# Tuning a minibinder against D-aminoacyl-tRNA deacylase

The target, a bacterial D-aminoacyl-tRNA deacylase: MKILIQRVKSASVSVNNEIVGEIGRGLLLFLGIAKEDTGGEIEYLVKKIVELRLFENEENKFDLSVKDVGGELLLISQFTLCGSCDKGRRPDFFDAAEPFRAKKIYDDFVNRLGQEGIKVATGKFGEYMQVKLENDGPVTFLLEKGVRDKGKGV

The starting binder, 90 residues long: GINPNELSPPLRLLFLFYMQMADALIARVAASGGKWAKEDAEDFKAELNKQFGDYKGVEELKDVSDAEIDRVRNYIIKKAEEGLEKVANQ

Every structure and outcome here is a model's prediction, and none comes from an experiment.

The binder's first helix lies across the target's Phe79, Phe93, Pro99 and Phe100 and its Phe125–Tyr128 loop. The second helix follows the target loop from Arg89 to Phe94. Each variant is made from, and compared with, the best design so far: the incumbent.

## 1. Leu14→Trp + Asp40→Tyr

All told, the Leu14→Trp + Asp40→Tyr variant is predicted to bind more weakly. In the incumbent, Leu14 rests on target Pro99 and Phe100, while Asp40 hydrogen-bonds to the backbone of target Arg89 and Arg90. The bulky rings may not fit, but the variant has no reliable pose, and neither substitution can be singled out.

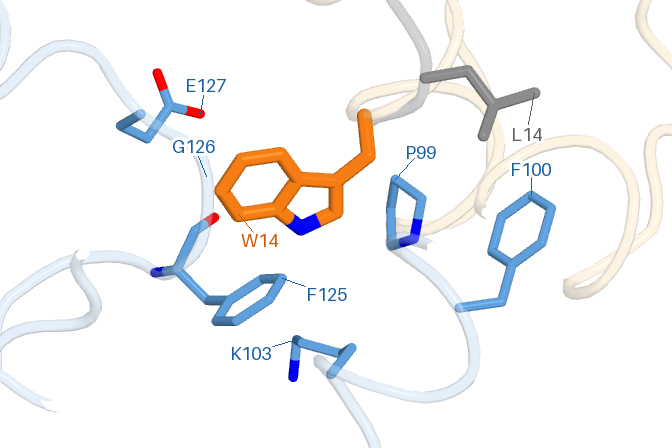
Leu14→Trp overlaid on the incumbent's pose, with the old side chain gray, the new one orange and target residues, including Pro99 and Phe100, blue. In every panel, a dashed line is a polar contact in that particular model; only those that persist from model to model count as bonds in the text.

## 2. Leu13→Lys

According to the structural model, Leu13→Lys sharply decreases binding. Leu13 nestles against target Pro99, Phe100 and Phe125. The variant cannot be placed with confidence, plausibly because a charge is costly to bury in such a greasy patch.

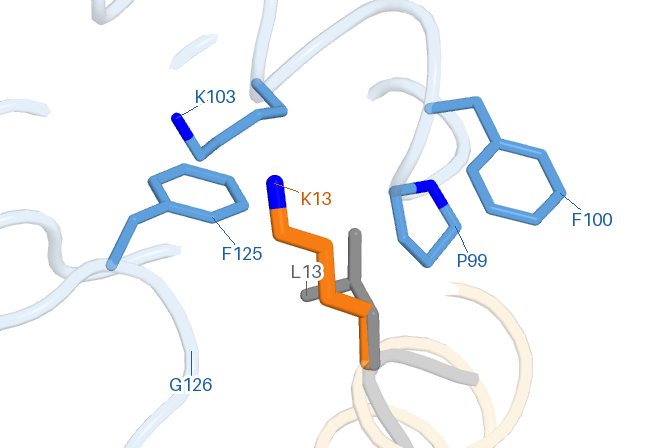
Leu13→Lys overlaid on the incumbent's pose, beside target Pro99, Phe100 and Phe125.

## 3. Pro10→Val + Gln20→Met

With Pro10→Val + Gln20→Met, binding is expected to be badly compromised. Pro10 touches target Phe100, and Gln20 lies against target Phe79 and Tyr128 while hydrogen-bonding to the Gly126 backbone. Methionine cannot replace that bond, though with paired substitutions and no trustworthy pose, the cause stays open.

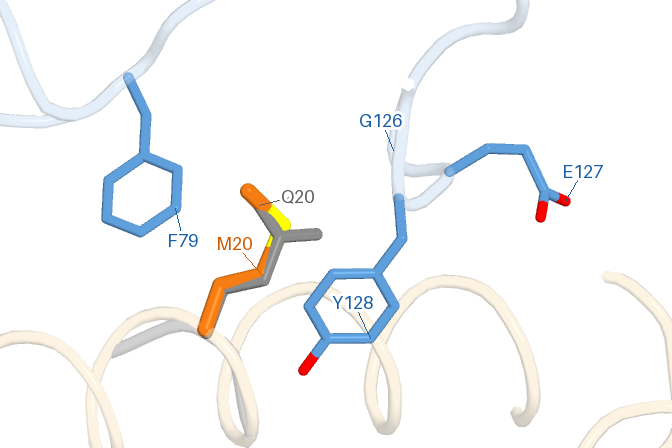
Gln20→Met overlaid on the incumbent's pose, beside target Phe79, Gly126 and Tyr128.

## 4. Gln20→Asn + Arg28→Ala

Gln20→Asn + Arg28→Ala comes out about level with the incumbent in predicted binding. The shorter Asn20 keeps target Phe79 and the Gly126 bond but no longer reaches Tyr128. Ala28 still touches target Pro91, giving up arginine's salt bridge to Asp92 and hydrogen bond to the Arg90 backbone. The starting design remains the incumbent.

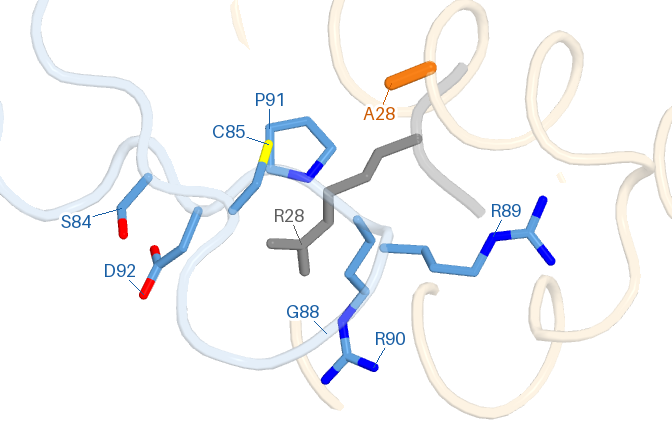
Arg28→Ala beside target Arg90, Pro91 and Asp92.

## 5. Arg28→Ala

Arg28→Ala alone modifies the binder, and its predicted affinity rises. The arginine's polar contacts disappear again, and binder Asp40 forms a salt bridge with target Arg90. A small side chain may let this target loop settle more comfortably. The comparison also suggests that Asn20 cancels the benefit in variant 4. Variant 5 becomes the incumbent.

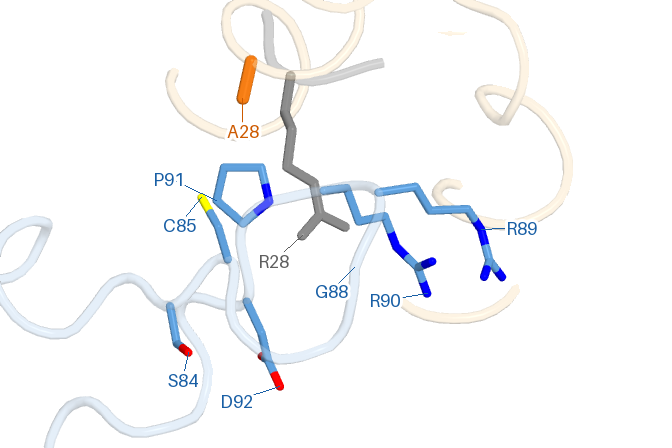
Arg28→Ala against the target loop from Gly88 to Asp92.

## 6. Asp40→Met

Overall, the Asp40→Met variant is predicted to bind more strongly. Methionine gives up the salt bridge with target Arg90 and lies along both Arg90 and Pro91. Binder Leu25 and Ala28 also gain contact with target Phe93, although binder Asp23 loses its hydrogen bond to target Tyr128. Nonpolar packing seems worth more here than the charge pair, and Met40 is carried forward.

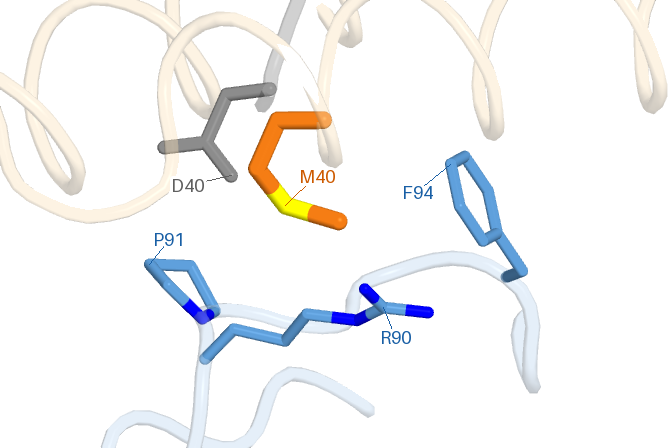
Asp40→Met beside target Arg90, Pro91 and Phe94.

## 7. Phe17→Arg + Gln51→Val

In the model, Phe17→Arg + Gln51→Val greatly decreases binding. Phe17 sits against target Phe79 and Pro99, whereas Gln51 only grazes target Lys35 and Glu98. Losing the ring is a tempting explanation, but no dependable pose emerges and this pair cannot separate the effects.

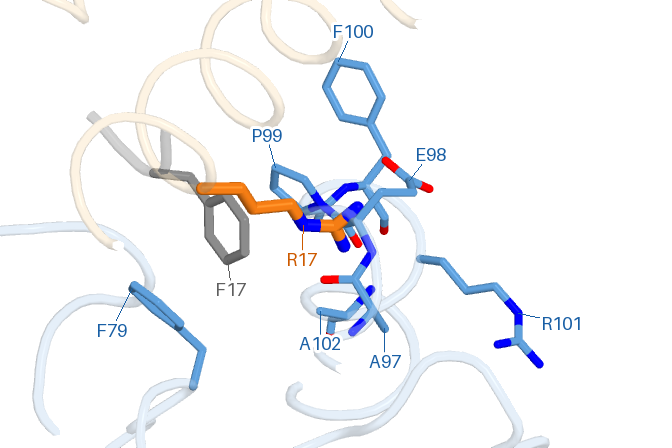
Phe17→Arg overlaid on the incumbent's pose, near target Phe79 and Pro99.

## 8. Ala24→Ile

Making Ala24→Ile is predicted to compromise binding. Isoleucine keeps alanine's contact with target Phe93 and reaches Thr80. However, binder Gln20 loses its bond to target Gly126, and binder Met21 leaves target Phe93. The branched side chain probably crowds its neighbours out of position.

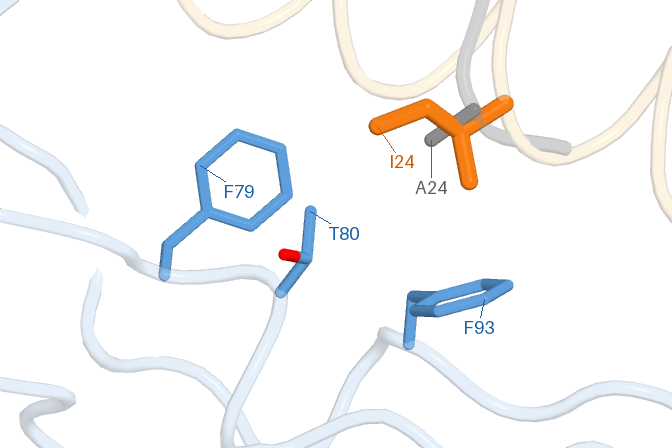
Ala24→Ile among target Phe79, Thr80 and Phe93.

## 9. Phe17→Arg

Phe17→Arg alone is a predicted step back from the incumbent. Arginine still lies against target Phe79 and Pro99 and even hydrogen-bonds to the Ala97 backbone, which apparently does not make up for the nonpolar ring. The loss is smaller than in variant 7, suggesting that Val51 contributes there.

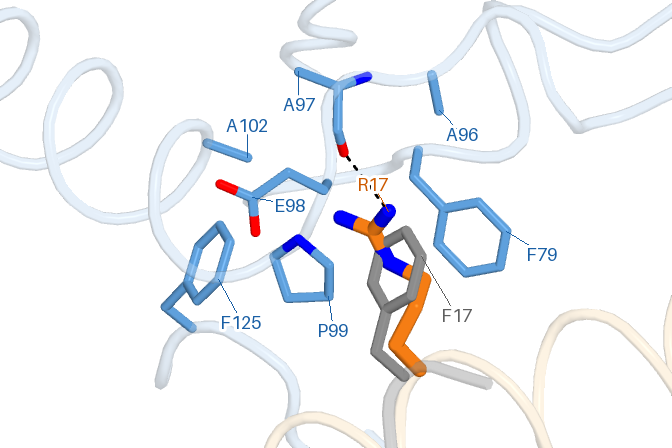
Phe17→Arg beside target Phe79, Ala97 and Pro99.

## 10. Ser32→Leu

With Ser32→Leu, computed affinity holds about steady. Serine has no lasting target contact, while leucine reaches target Pro91. Small losses, including binder Ala28's contact with target Phe93, may offset that gain. The incumbent stays.

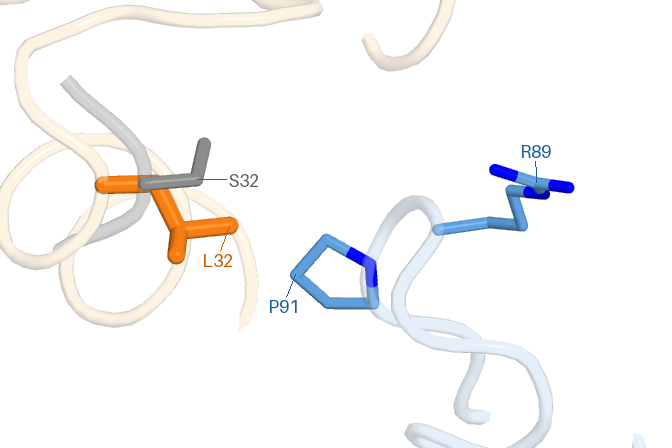
Ser32→Leu near target Arg89 and Pro91.

## 11. Phe17→Tyr + Tyr55→Ala

Taken together, Phe17→Tyr + Tyr55→Ala gives weaker predicted binding. Tyr17 keeps target Phe79 and Pro99, adding contact with Phe125 and a bond to the Ala97 backbone. Ala55 loses tyrosine's hold on target Glu98 and Phe100. Either that loss or the cost of burying a hydroxyl at binder position 17 could be responsible.

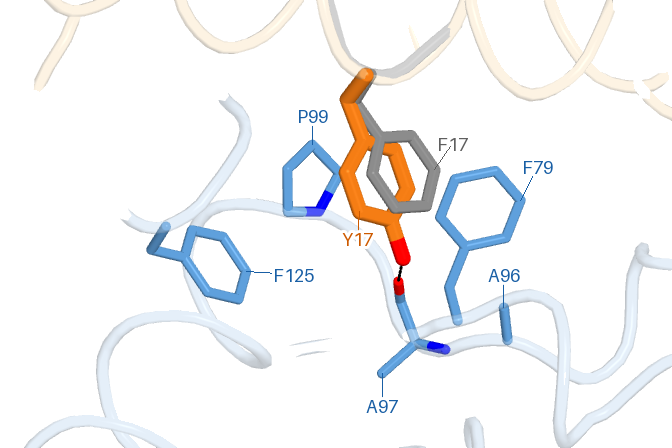
Phe17→Tyr among target Phe79, Ala97, Pro99 and Phe125.

## 12. Met40→Gln

The model indicates that Met40→Gln decreases binding. Glutamine trades methionine's packing against target Arg90 and Pro91 for a hydrogen bond to the Pro91 backbone, and binder Leu25 and Ala28 lose touch with target Phe93. Since glutamine and methionine are similar in length, nonpolar character is probably what matters.

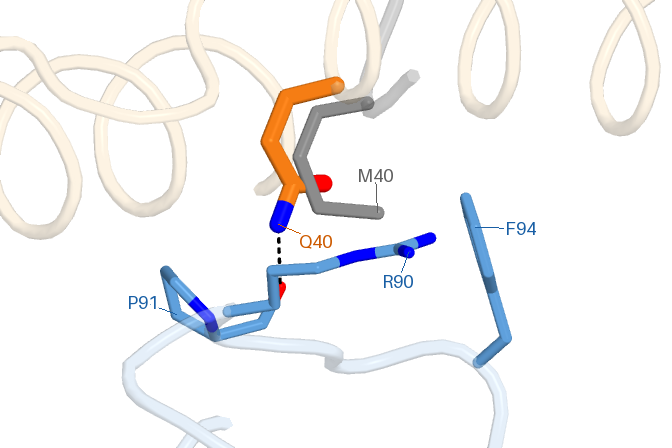
Met40→Gln beside target Arg90, Pro91 and Phe94.

## 13. Leu14→Phe + Leu61→Met

If Leu14→Phe + Leu61→Met is introduced, binding is expected to suffer severely. Like the leucines they replace, both touch target Phe100, and Phe14 also keeps target Pro99. Binder Trp36 slips off target Gly88, but the contacts do not explain so large a drop.

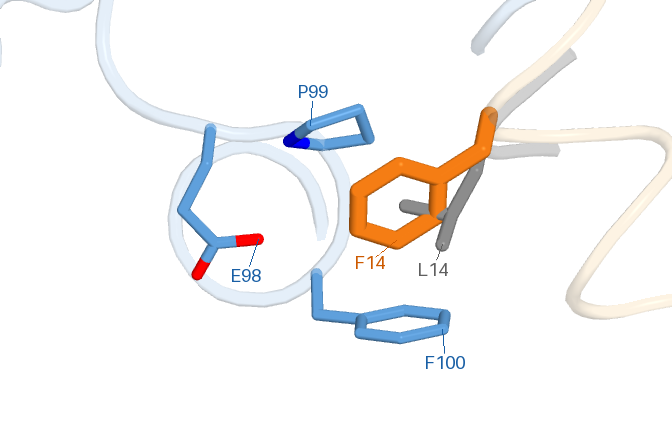
Leu14→Phe beside target Glu98, Pro99 and Phe100.

## 14. Glu39→Ser + Phe44→Pro

Glu39→Ser + Phe44→Pro registers as a large regression in predicted binding. Ser39 hardly reaches target Arg90, which glutamate leans on, and Pro44 abandons phenylalanine's contact with target Phe94. Proline may also distort the second helix, though neither substitution is tested alone.

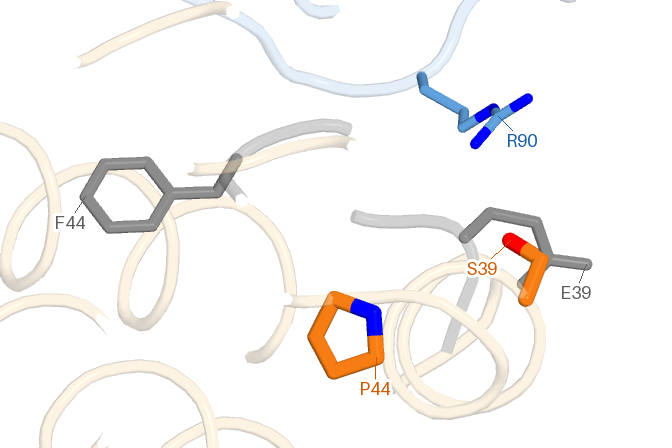
Glu39→Ser + Phe44→Pro near target Arg90, with the old binder overlaid on the new pose.

## 15. Leu25→Thr + Gln51→Arg

Leu25→Thr + Gln51→Arg alters both helices, and modelled affinity rises. Thr25 only brushes target Phe93, where leucine meets both Phe93 and Phe94. Arg51 replaces a marginal contact with hydrogen bonds to the backbone of target Phe94 and Ala96, despite the like charge of target Lys35 nearby. Those bonds may outweigh the lost packing, but the credit belongs to the pair, and both join the incumbent.

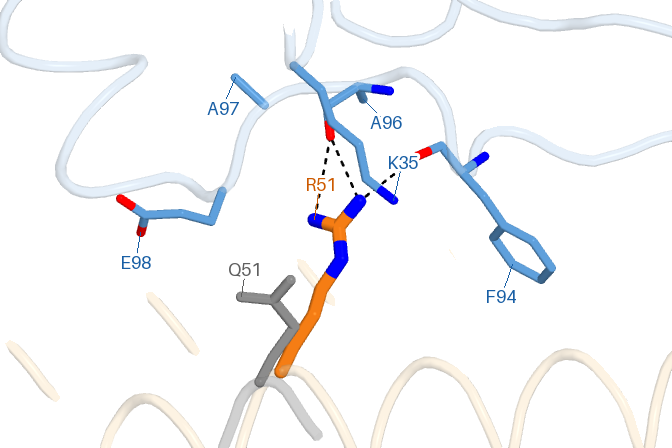
Gln51→Arg beside target Lys35, Phe94 and Ala96.

## 16. Glu47→Asp + Arg51→Asn

All told, the Glu47→Asp + Arg51→Asn variant is predicted to bind far more weakly. Asp47 still touches target Phe94 but loses the salt bridge to Lys35, and Asn51 makes none of arginine's backbone bonds. Both replacements are shorter, so reach is a likely problem.

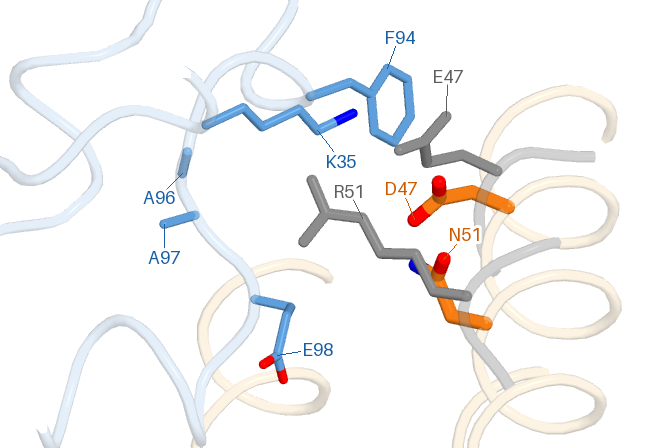
Glu47→Asp + Arg51→Asn near target Lys35, Phe94 and Ala96.

## 17. Trp36→Tyr

According to the model, Trp36→Tyr leaves binding essentially unaffected. In this binder loop, tyrosine keeps tryptophan's contacts with target Arg89 and Arg90 but misses Pro91. A smaller ring appears sufficient, though the incumbent keeps Trp36.

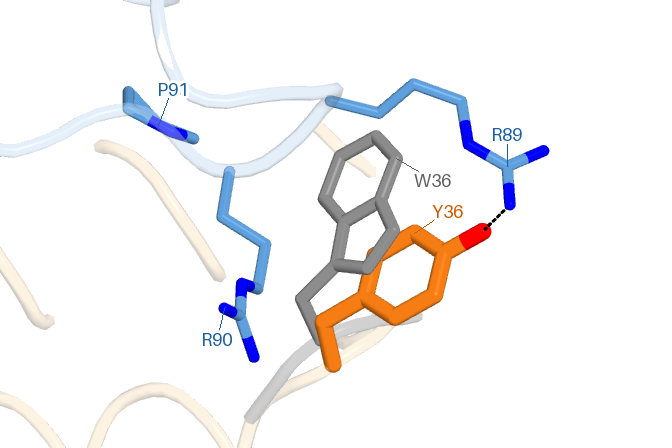
Trp36→Tyr against target Arg89, Arg90 and Pro91.

## 18. Ser32→Arg

With Ser32→Arg, binding is expected to be largely untouched. Where serine skims target Pro91, arginine rests against it and hydrogen-bonds to the target's Cys85 backbone. As with leucine, extra contact here brings no clear benefit, and Ser32 stays.

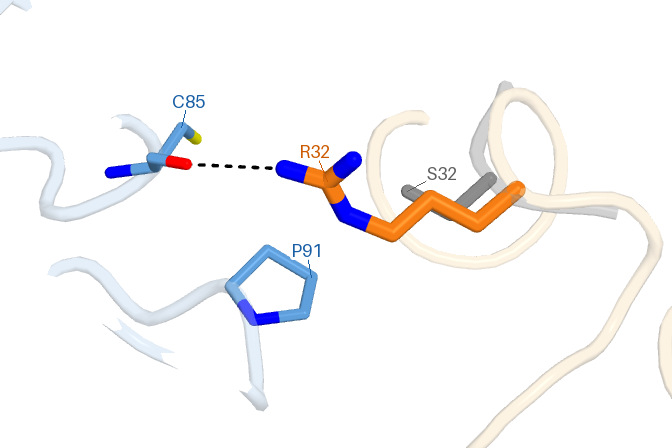
Ser32→Arg beside target Cys85 and Pro91.

## What this target wants

The best design is variant 15, which carries Leu25→Thr + Arg28→Ala + Asp40→Met + Gln51→Arg. It has a confidently modelled interface and is predicted to bind far better than the start.

Its sequence: GINPNELSPPLRLLFLFYMQMADATIAAVAASGGKWAKEMAEDFKAELNKRFGDYKGVEELKDVSDAEIDRVRNYIIKKAEEGLEKVANQ

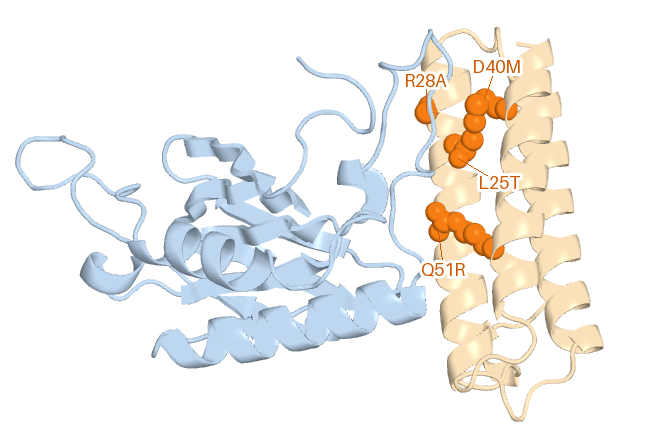
The final complex, with the target pale blue, the binder pale orange and side chains that differ from the start as orange spheres.

On the binder's first helix, the predictions favor a nonpolar core of Leu13, Leu14 and Phe17 over the target patch of Phe79, Pro99, Phe100 and Phe125. They also favor Gln20, which reaches both target Gly126 and Tyr128, and small side chains at binder positions 24 and 28.

On the second helix, they favor flexible, nonpolar Met40 against target Arg90 and Pro91. Paired substitutions lend less direct support to aromatic Phe44 and Tyr55, and to the long polar side chains of Glu47 and Arg51. Binder positions 32 and 36 tolerate the replacements tried.

The predictions argue against positive charge at binder positions 13 and 17, bulk at 24 and a polar side chain at 40. More tentatively, they disfavor large rings at 14, proline within the second helix and shorter residues at 47 and 51. A new hydrogen bond is not enough by itself: at positions 17 and 40, the nonpolar side chain fares better without one.